# A minibinder for bacterial carbamoyl-phosphate synthase

## Sequences and site

Target, a bacterial glutamine-hydrolyzing carbamoyl-phosphate synthase, possibly just one domain: MVNSTLKKFLINKIPVFGICLGHQLLAHALNCKTKKMHKGHRGANHPVKNLKTSKVEITSQNHGFEVIKKSIPKNVEITHVSLFDNSIEGISSKKSIAFSVQYHPEASPGPHDSNYMFNKFINLIKENAKKNGY

Starting binder, 88 residues: QSRNYGILIVPKPKDFEKGKIYFYLGSENRPEPIGVPASSFSELKKVLKEKEDEMDEGEKEAAKQLLKMIKNSSDEEFEELLKILKNQ

Predicted complex (target, then binder):
């Protein structure tokens, strides 16, 4: 039910930002597959590499499922990976205004501004509006 | 910890209730997320408080994280986002 609603958002170019469970729901809506991890990721101080910036973010994790790398379709880009096991920690759609992270960005020791992930989402919306005449 | 939660931020003022953005709070223990429509961050904070009695632990955690994400966001920023979405 949530998956069909989310697919409608993606088809209609409605901006979507997913976190943790929302990352897995977005991945499924983008036709990726997920699998249960043997032990999962739980705890603070989990290094995640942002593949677009090459920077490492120290993250807080609490999940038992991961997106299967070989299930990623051509229109989906992997944006973040765990440095512990190379599992997917973030994705972005090439066709729709959608991205997600598996980790909890609000607990990261990164920028002092608690809004930084929301600001990234707003900036993505603004950039897409400019590109498409919004 | 029942912390497998999700936040879907969906700015959709044209197709749902005009002038609102829908925030969906998901929990692994619910078949559907709770939709929280809001026309401002101030309203979002109020509605989250009003719906607290309907939320399970996962939904409450999602709400807490959403509130952290918008802690320093202004209602003027919300209005700018709505304007961008209207003018597409």
């Amino acid at each position: 039910m949530v998956n069909s609603t989310l697919k409608k958002f993606l088809i209609n170019k409605i901006p979507v930002f997913g976190i943790c469970l929302g990352h897995q729901l977005l991945a499924h809506a983008l036709n990726c597959k997920t699998k249960k991890m043997h032990k999962g990721h739980r705890g603070a101080n989990h290094p995640v590499k942002n593949l677009k910036t090459s920077k490492v973010e120290i993250t807080s994790q609490n999940h038992g499922f991961e997106v299967i790398k070989k299930s990623i379709p051509k229109n989906v880009e992997i944006t973040h990976v765990s440095l512990f096991d190379n599992s997917i920690e973030g994705i972005s759609s090439k066709k729709s205004i959608a991205f997600s992270v598996q980790y909890h960005p609000e607990a990261s020791p990164g920028p002092h501004d608690s809004n930084y992930m929301f600001n990234k989402f707003i900036n993505l919306i603004k950039e897409n509006a400019k590109k498409n005449g919004y | 910890q029942s912390r497998n939660y999700g936040i879907l931020i969906v700015p959709k003022p044209k197709d749902f209730e005009k002038g609102k953005i829908y925030f969906y709070l998901g929990s692994e223990n619910r078949p559907e997320p709770i939709g929280v429509p809001a026309s401002s961050f101030s309203e979002l904070k109020k509605v989250l408080k009003e719906k607290e009695d309907e939320m399970d632990e996962g939904e409450k955690e999602a709400a807490k994280q959403l509130l952290k994400m918008i802690k320093n966001s202004s209602d003027e920023e919300f209005e700018e986002l709505l304007k961008i979405l209207k003018n597409q």

The target site includes a strand running from V16 to I19, helices bearing F9, L21, L25, F118 and F121, and loops bearing M1, N62, H104 and E106. All structures and binding effects here are computed, not measured.

Each round mutates the incumbent, the best design so far, and is judged against it. Target residues are labelled as such, and all others are the binder's. The starting binder has no reliably predicted placement on the target.

## The strands and adjoining loops

Round 1 combines Y5->F in the first strand with E28->A in a loop, where neither old residue has dependable contacts. Per the model, binding moves downward. The binder remains unplaced, so the structure cannot say whether losing the hydroxyl or the charge matters.

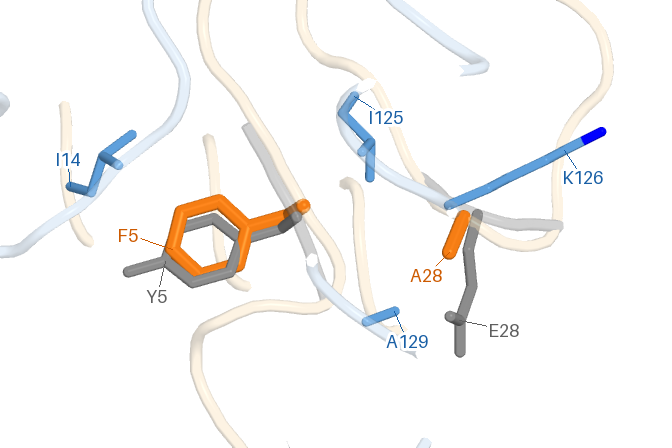
Y5->F and E28->A near target I14, I125 and K126, with the old binder overlaid on the new pose (old side chains gray, new orange, target residues blue). In every panel, a dashed line is a polar contact in that particular model; the text goes by what most predictions agree on, which may be fewer bonds.

Round 2 puts L8->R in the first strand and P31->H in a loop, again with no known partners. The pair likely makes a looser binder. There is still no trustworthy pose to explain why.

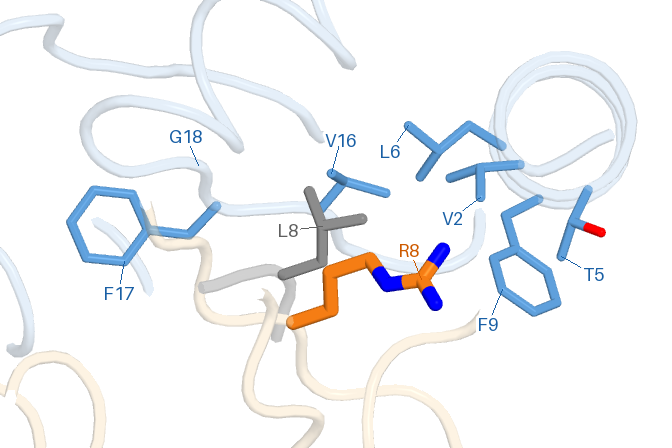
L8->R with target L6, F9, V16 and F17.

Round 3 tries P11->K, replacing a first-strand proline whose contacts are unknown. With this mutation, predicted affinity decreases. The placement stays uncertain and offers no reason.

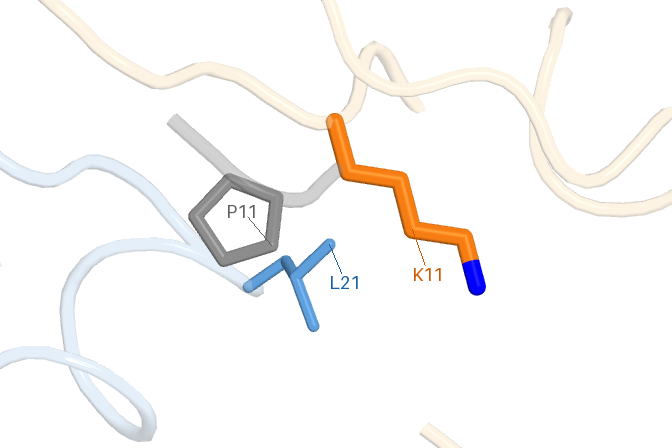
P11->K near target L21, with the old binder overlaid on the new pose.

Round 4 makes G26->L in the second strand, at a glycine with no established contacts. Once it is in the sequence, predicted affinity is higher, and the variant becomes the incumbent. The binder now docks convincingly, with L26 against target L21 and L25. Leucine probably covers a hydrophobic patch that glycine cannot reach, and it also suits a strand better.

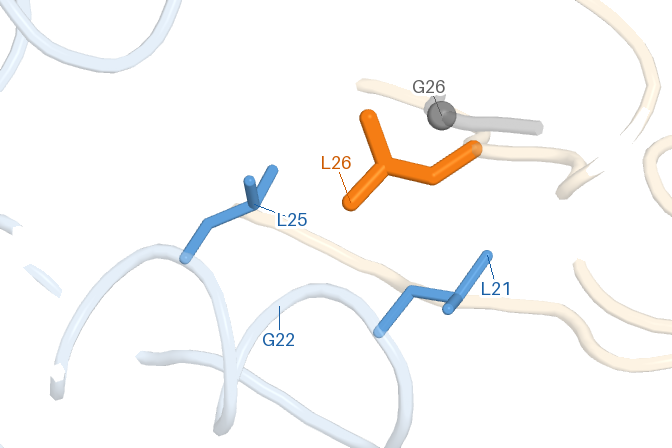
G26->L with target L21, G22 and L25.

Round 5 pairs N4->Q, at a loop residue resting on target L21, with K71->E, at a second-helix residue lacking a steady partner. The variant is expected to gain affinity, and both mutations carry forward. Q4 keeps target L21, reaches target H63 and hydrogen-bonds to target Q24, while E71 only grazes target S114. Y5 also gains a hydrogen bond to target H104. Glutamine's extra length is a plausible cause, though the charge reversal may contribute.

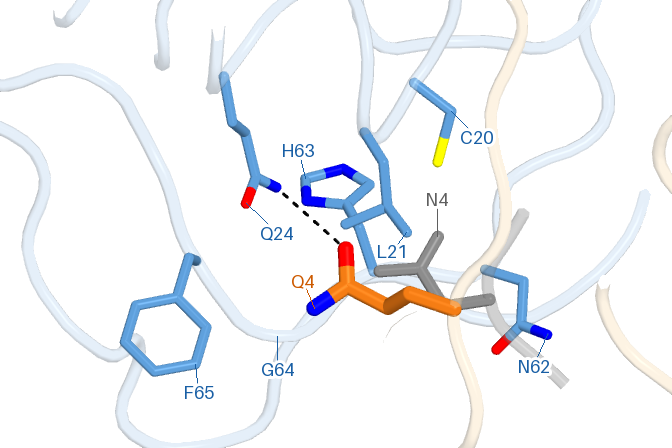
N4->Q with target L21, Q24 and H63.

## The paired strand and the loop near target M1

Round 6 changes the first strand with I9->V, V10->F and K12->L. I9 pairs its backbone with target F17 and nestles among target F17, F118 and F121. V10 touches target F9, and K12 touches target F9 and I14. Modelled binding moves downward. F10 adds target V16, but V9 loses target F118 and L12 loses target I14. Shortening position 9 may leave a gap, though these effects cannot be separated.

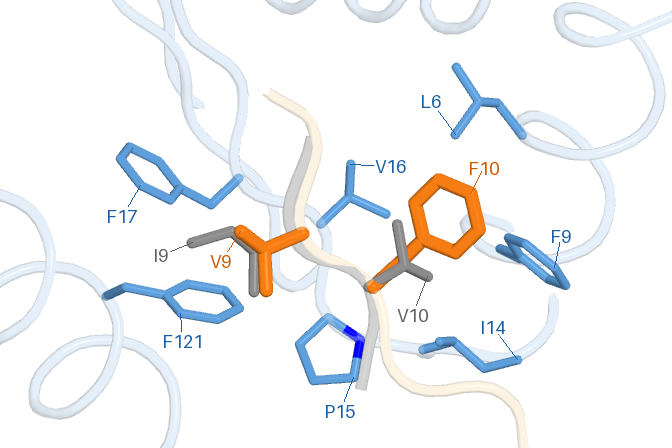
I9->V and V10->F with target F9, V16, F17 and F121.

Round 7 brings together I9->L, L26->Q and the loop mutation E32->L. I9 sits in the target's phenylalanine cluster, L26 covers target L21 and L25, and E32 brushes target M1. The combination likely makes a much looser binder, and the model can no longer place it. A polar glutamine on the leucine patch is one suspect, and the altered branching at position 9 is another.

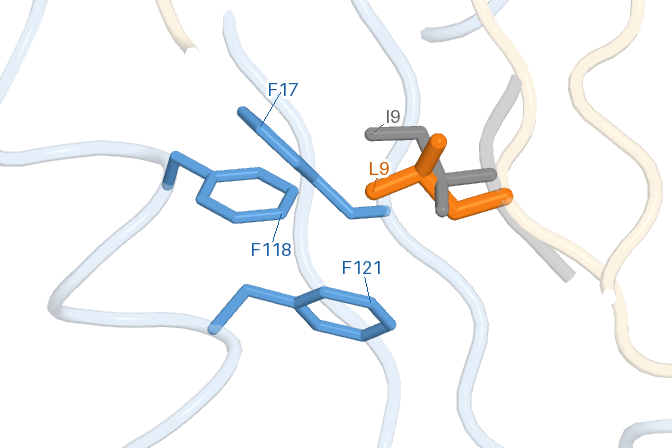
I9->L with target F17, F118 and F121.

Round 8 makes I9->A alone, trimming the side chain that meets target F17, F118 and F121. Predicted affinity decreases sharply. A9 retains the backbone pairing and contact with target F17 but reaches neither of the other rings. Pairing alone seems insufficient without a hydrophobic side chain to fill the cluster.

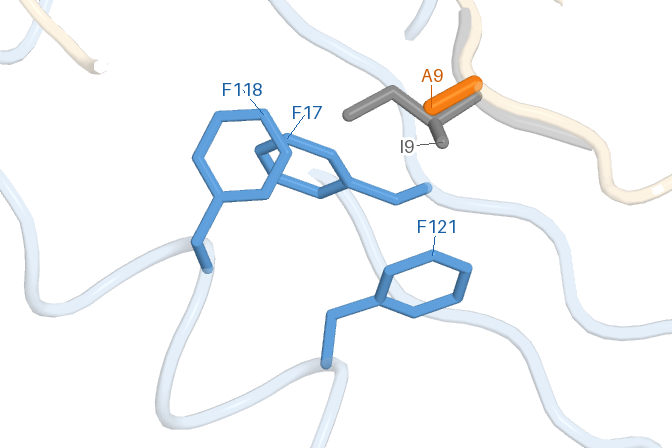
I9->A with target F17, F118 and F121.

Round 9 applies P33->I to a loop proline lying against target M1. With it in place, computed affinity is much lower. I33 touches target V2 instead, while Q4 loses its bond to target Q24 and K12 leaves target I14. Proline may hold the loop in a shape that supports the wider interface.

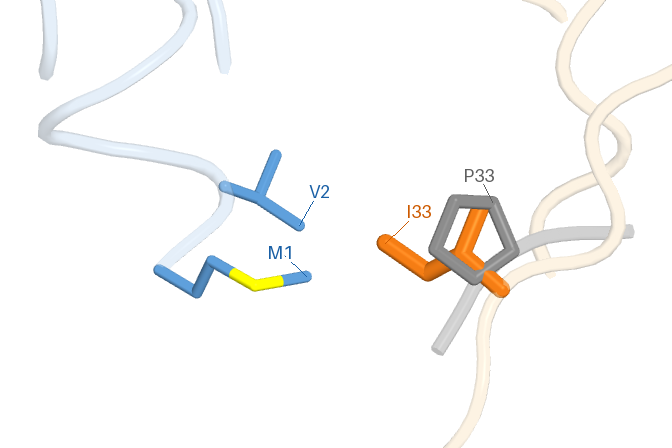
P33->I with target M1 and V2.

Round 10 couples I9->Q, in the phenylalanine cluster, with E71->D, at the glancing contact with target S114. The variant is expected to lose a great deal of affinity, and its docking becomes unreliable. Burying an amide among aromatic rings is the likelier problem, although the aspartate is not tested separately.

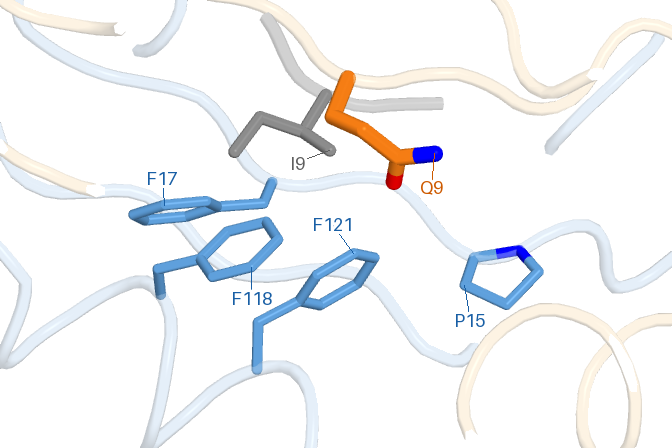
I9->Q with target F17, F118 and F121.

Round 11 takes E32->L by itself, where the glutamate skims target M1. Per the model, binding moves downward. L32 makes fuller contact with that methionine, yet distant I84 loses target I125. The local contacts do not explain the decline, which is milder than in round 7 and suggests that the other mutations mattered there.

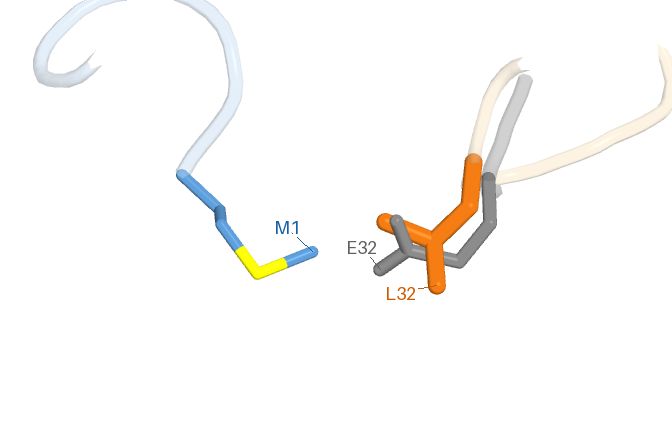
E32->L with target M1.

## The polar rim and flanking helices

Round 12 introduces R3->P and S73->E at loop positions that lightly touch target N62 and N115, respectively. The pair likely makes a tighter binder and enters the incumbent. The backbones of P3 and S2 hydrogen-bond to target N62, and Q4 bonds to the backbone of target G64. E73 lies against target F118 and hydrogen-bonds to target N115 and N119. Proline may steady the N-terminus while glutamate reaches amides too distant for serine, but their shares are unknown.

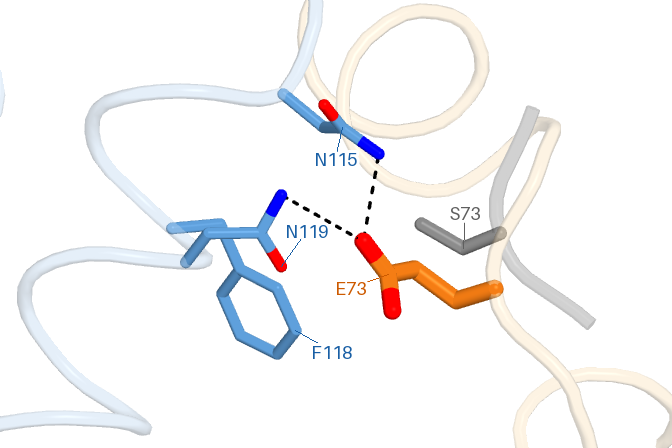
S73->E with target N115, F118 and N119.

Round 13 combines Y5->F, K68->R and I84->T. Y5 pairs its backbone with target L21 and leans on target H104. K68, in the second helix, touches target S114 and bonds to it through the backbone, while I84, in the third, rests on target K126. Predicted affinity decreases steeply. The whole binder shifts: F5 moves to target I14, R68 has no steady partner, T84 grazes target L21 and L25, and L26 leaves target L25. Disturbing several supports together may undo the placement.

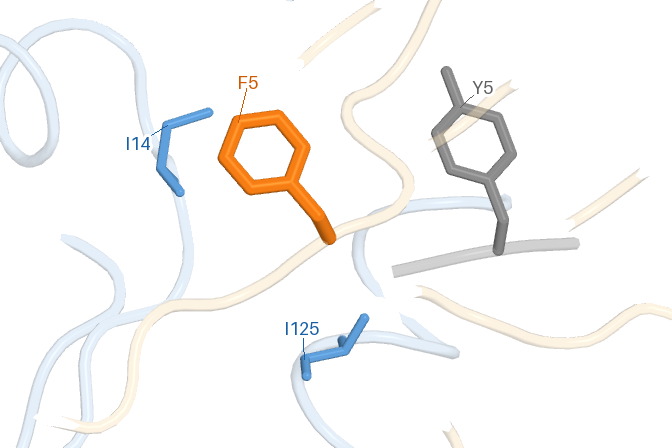
Y5->F with target I14 and I125, the old binder overlaid on the new pose.

Round 14 makes the loop mutations E28->K and E32->D. E28 brushes target L21, and E32 now lies against target M1. Once both are in, modelled affinity is lower. K28 remains peripheral, and the shorter D32 scarcely reaches target M1. The N-terminus also rearranges, gaining some contacts but losing the bonds from P3 to target N62 and Q4 to target G64, which may account for the decline.

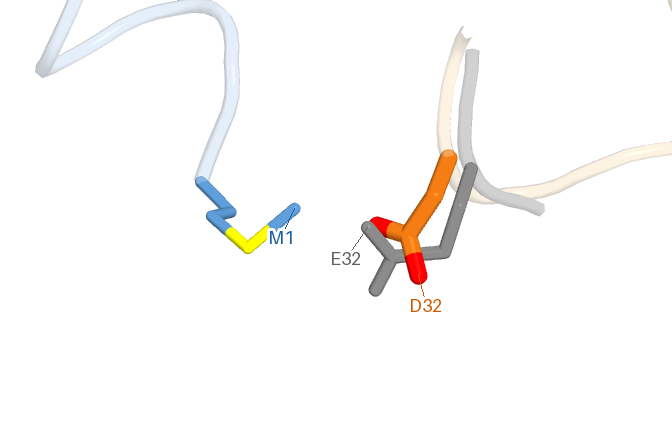
E32->D with target M1.

Round 15 tries Q65->S in the second helix, where glutamine touches target H104 and E106 and hydrogen-bonds to the histidine. The variant is expected to gain affinity and becomes the incumbent. S65 gives up the histidine and hydrogen-bonds to target E106, while Y24 gains target M1. A compact hydroxyl probably fits beside this carboxylate better than a long amide does.

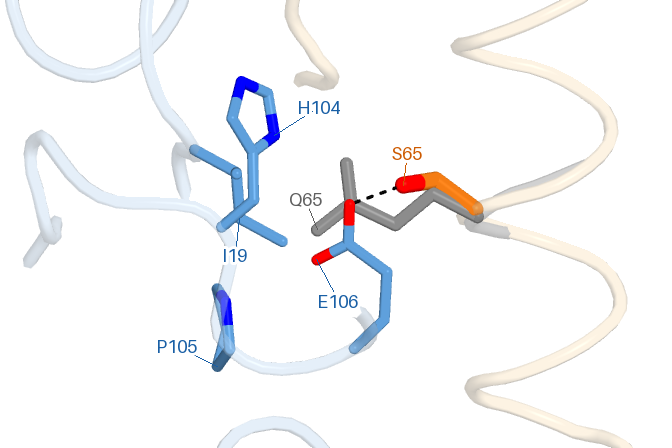
Q65->S with target H104 and E106.

## The first strand and the binder's C-terminal region

Round 16 makes Y5->H and G6->Q. Y5 contacts target L21 and H104, and G6 lies lightly along target I19 through G22. Computed binding moves far downward, and no dependable pose remains. Glutamine may not fit where glycine approaches the target strand, though the loss of tyrosine could also be responsible.

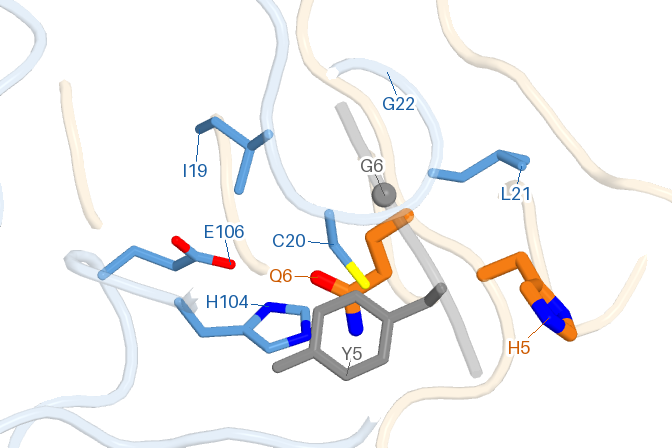
G6->Q and Y5->H with target I19, C20, L21, G22 and H104.

Round 17 combines P11->A, N72->D and L82->I. P11 touches target P15 and F121, loop residue N72 skims target N115, and L82 in the third helix has no steady partner. The set likely makes a tighter binder and is carried forward. A11 keeps both contacts and adds a backbone hydrogen bond with target P15, while D72 and I82 gain nothing directly. L8 picks up target L6 and V16, and F16 picks up target N12.

Alanine has the backbone NH that proline lacks, so it plausibly extends the strand pairing, although it is not tested alone. Lysine has that NH too, but round 3 tried it in a binder with no settled placement.

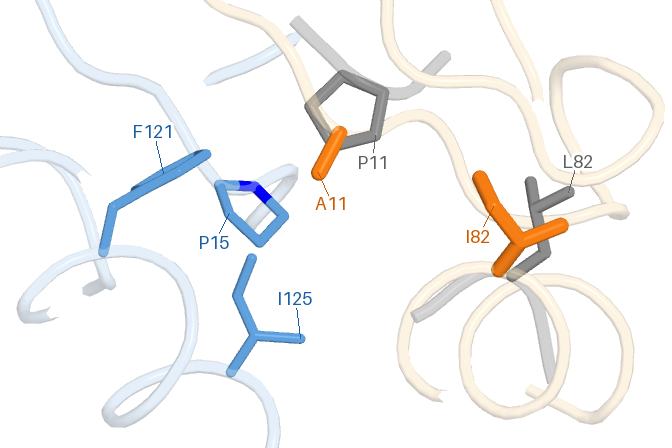
P11->A and L82->I with target P15, F121 and I125.

Round 18 pairs D72->P with the third-helix mutation L85->A, at residues that only brush target N115 and I125, respectively. Predicted affinity decreases sharply. P72 has no steady contact, A85 still grazes target I125, and the new contacts of L8 and F16 disappear. The damage looks indirect, perhaps through a strained loop or poorer packing within the binder.

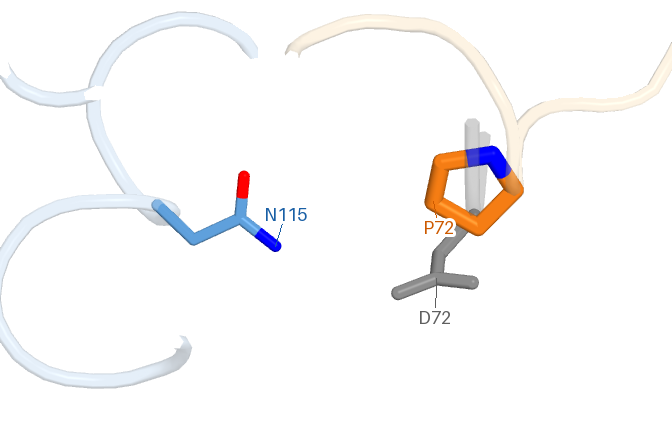
D72->P with target N115.

## The resulting complex

The best design comes from round 17 and carries R3->P, N4->Q, P11->A, G26->L, Q65->S, K71->E, N72->D, S73->E and L82->I. It is predicted to bind far better than the start, with a confidently modelled interface.

Its sequence: QSPQYGILIVAKPKDFEKGKIYFYLLSENRPEPIGVPASSFSELKKVLKEKEDEMDEGEKEAAKSLLKMIEDESDEEFEELIKILKNQ

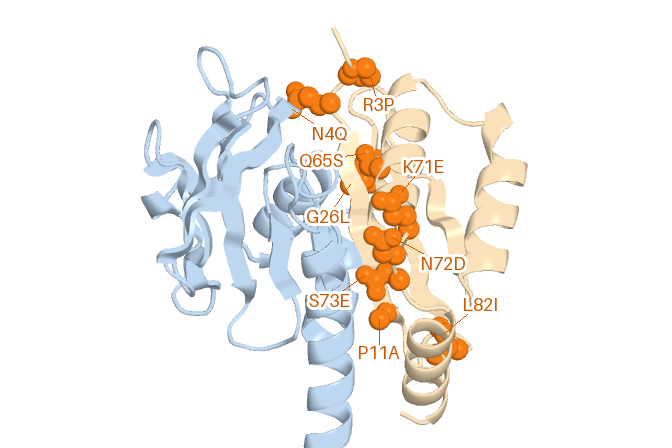
The whole complex, with the target pale blue, the binder pale orange and side chains that differ from the start as orange spheres.

## What this target wants

The predictions favor a binder strand that pairs through positions 7, 9 and 11 with target I19, F17 and P15. Position 9 does best as isoleucine among target F17, F118 and F121, and position 11 appears to suit a small residue with a free backbone NH. Leucine at 26 covers target L21 and L25, while F23, F41, M69 and I70 gather around target F118.

At the rim, the model favors serine at 65 for target E106 and proline at 33 against target M1. Support for P3, Q4 and E73, which hydrogen-bond to target N62, G64 and N119, comes from combined mutations. In the third helix, E80 forms a salt bridge with target K126.

The predictions argue against shrinking position 9, replacing P33 with isoleucine or putting leucine at 32. Less certainly, they discourage polar residues at 9 or 26, replacing Y5, adding bulk at G6, and combining proline at 72 with alanine at 85.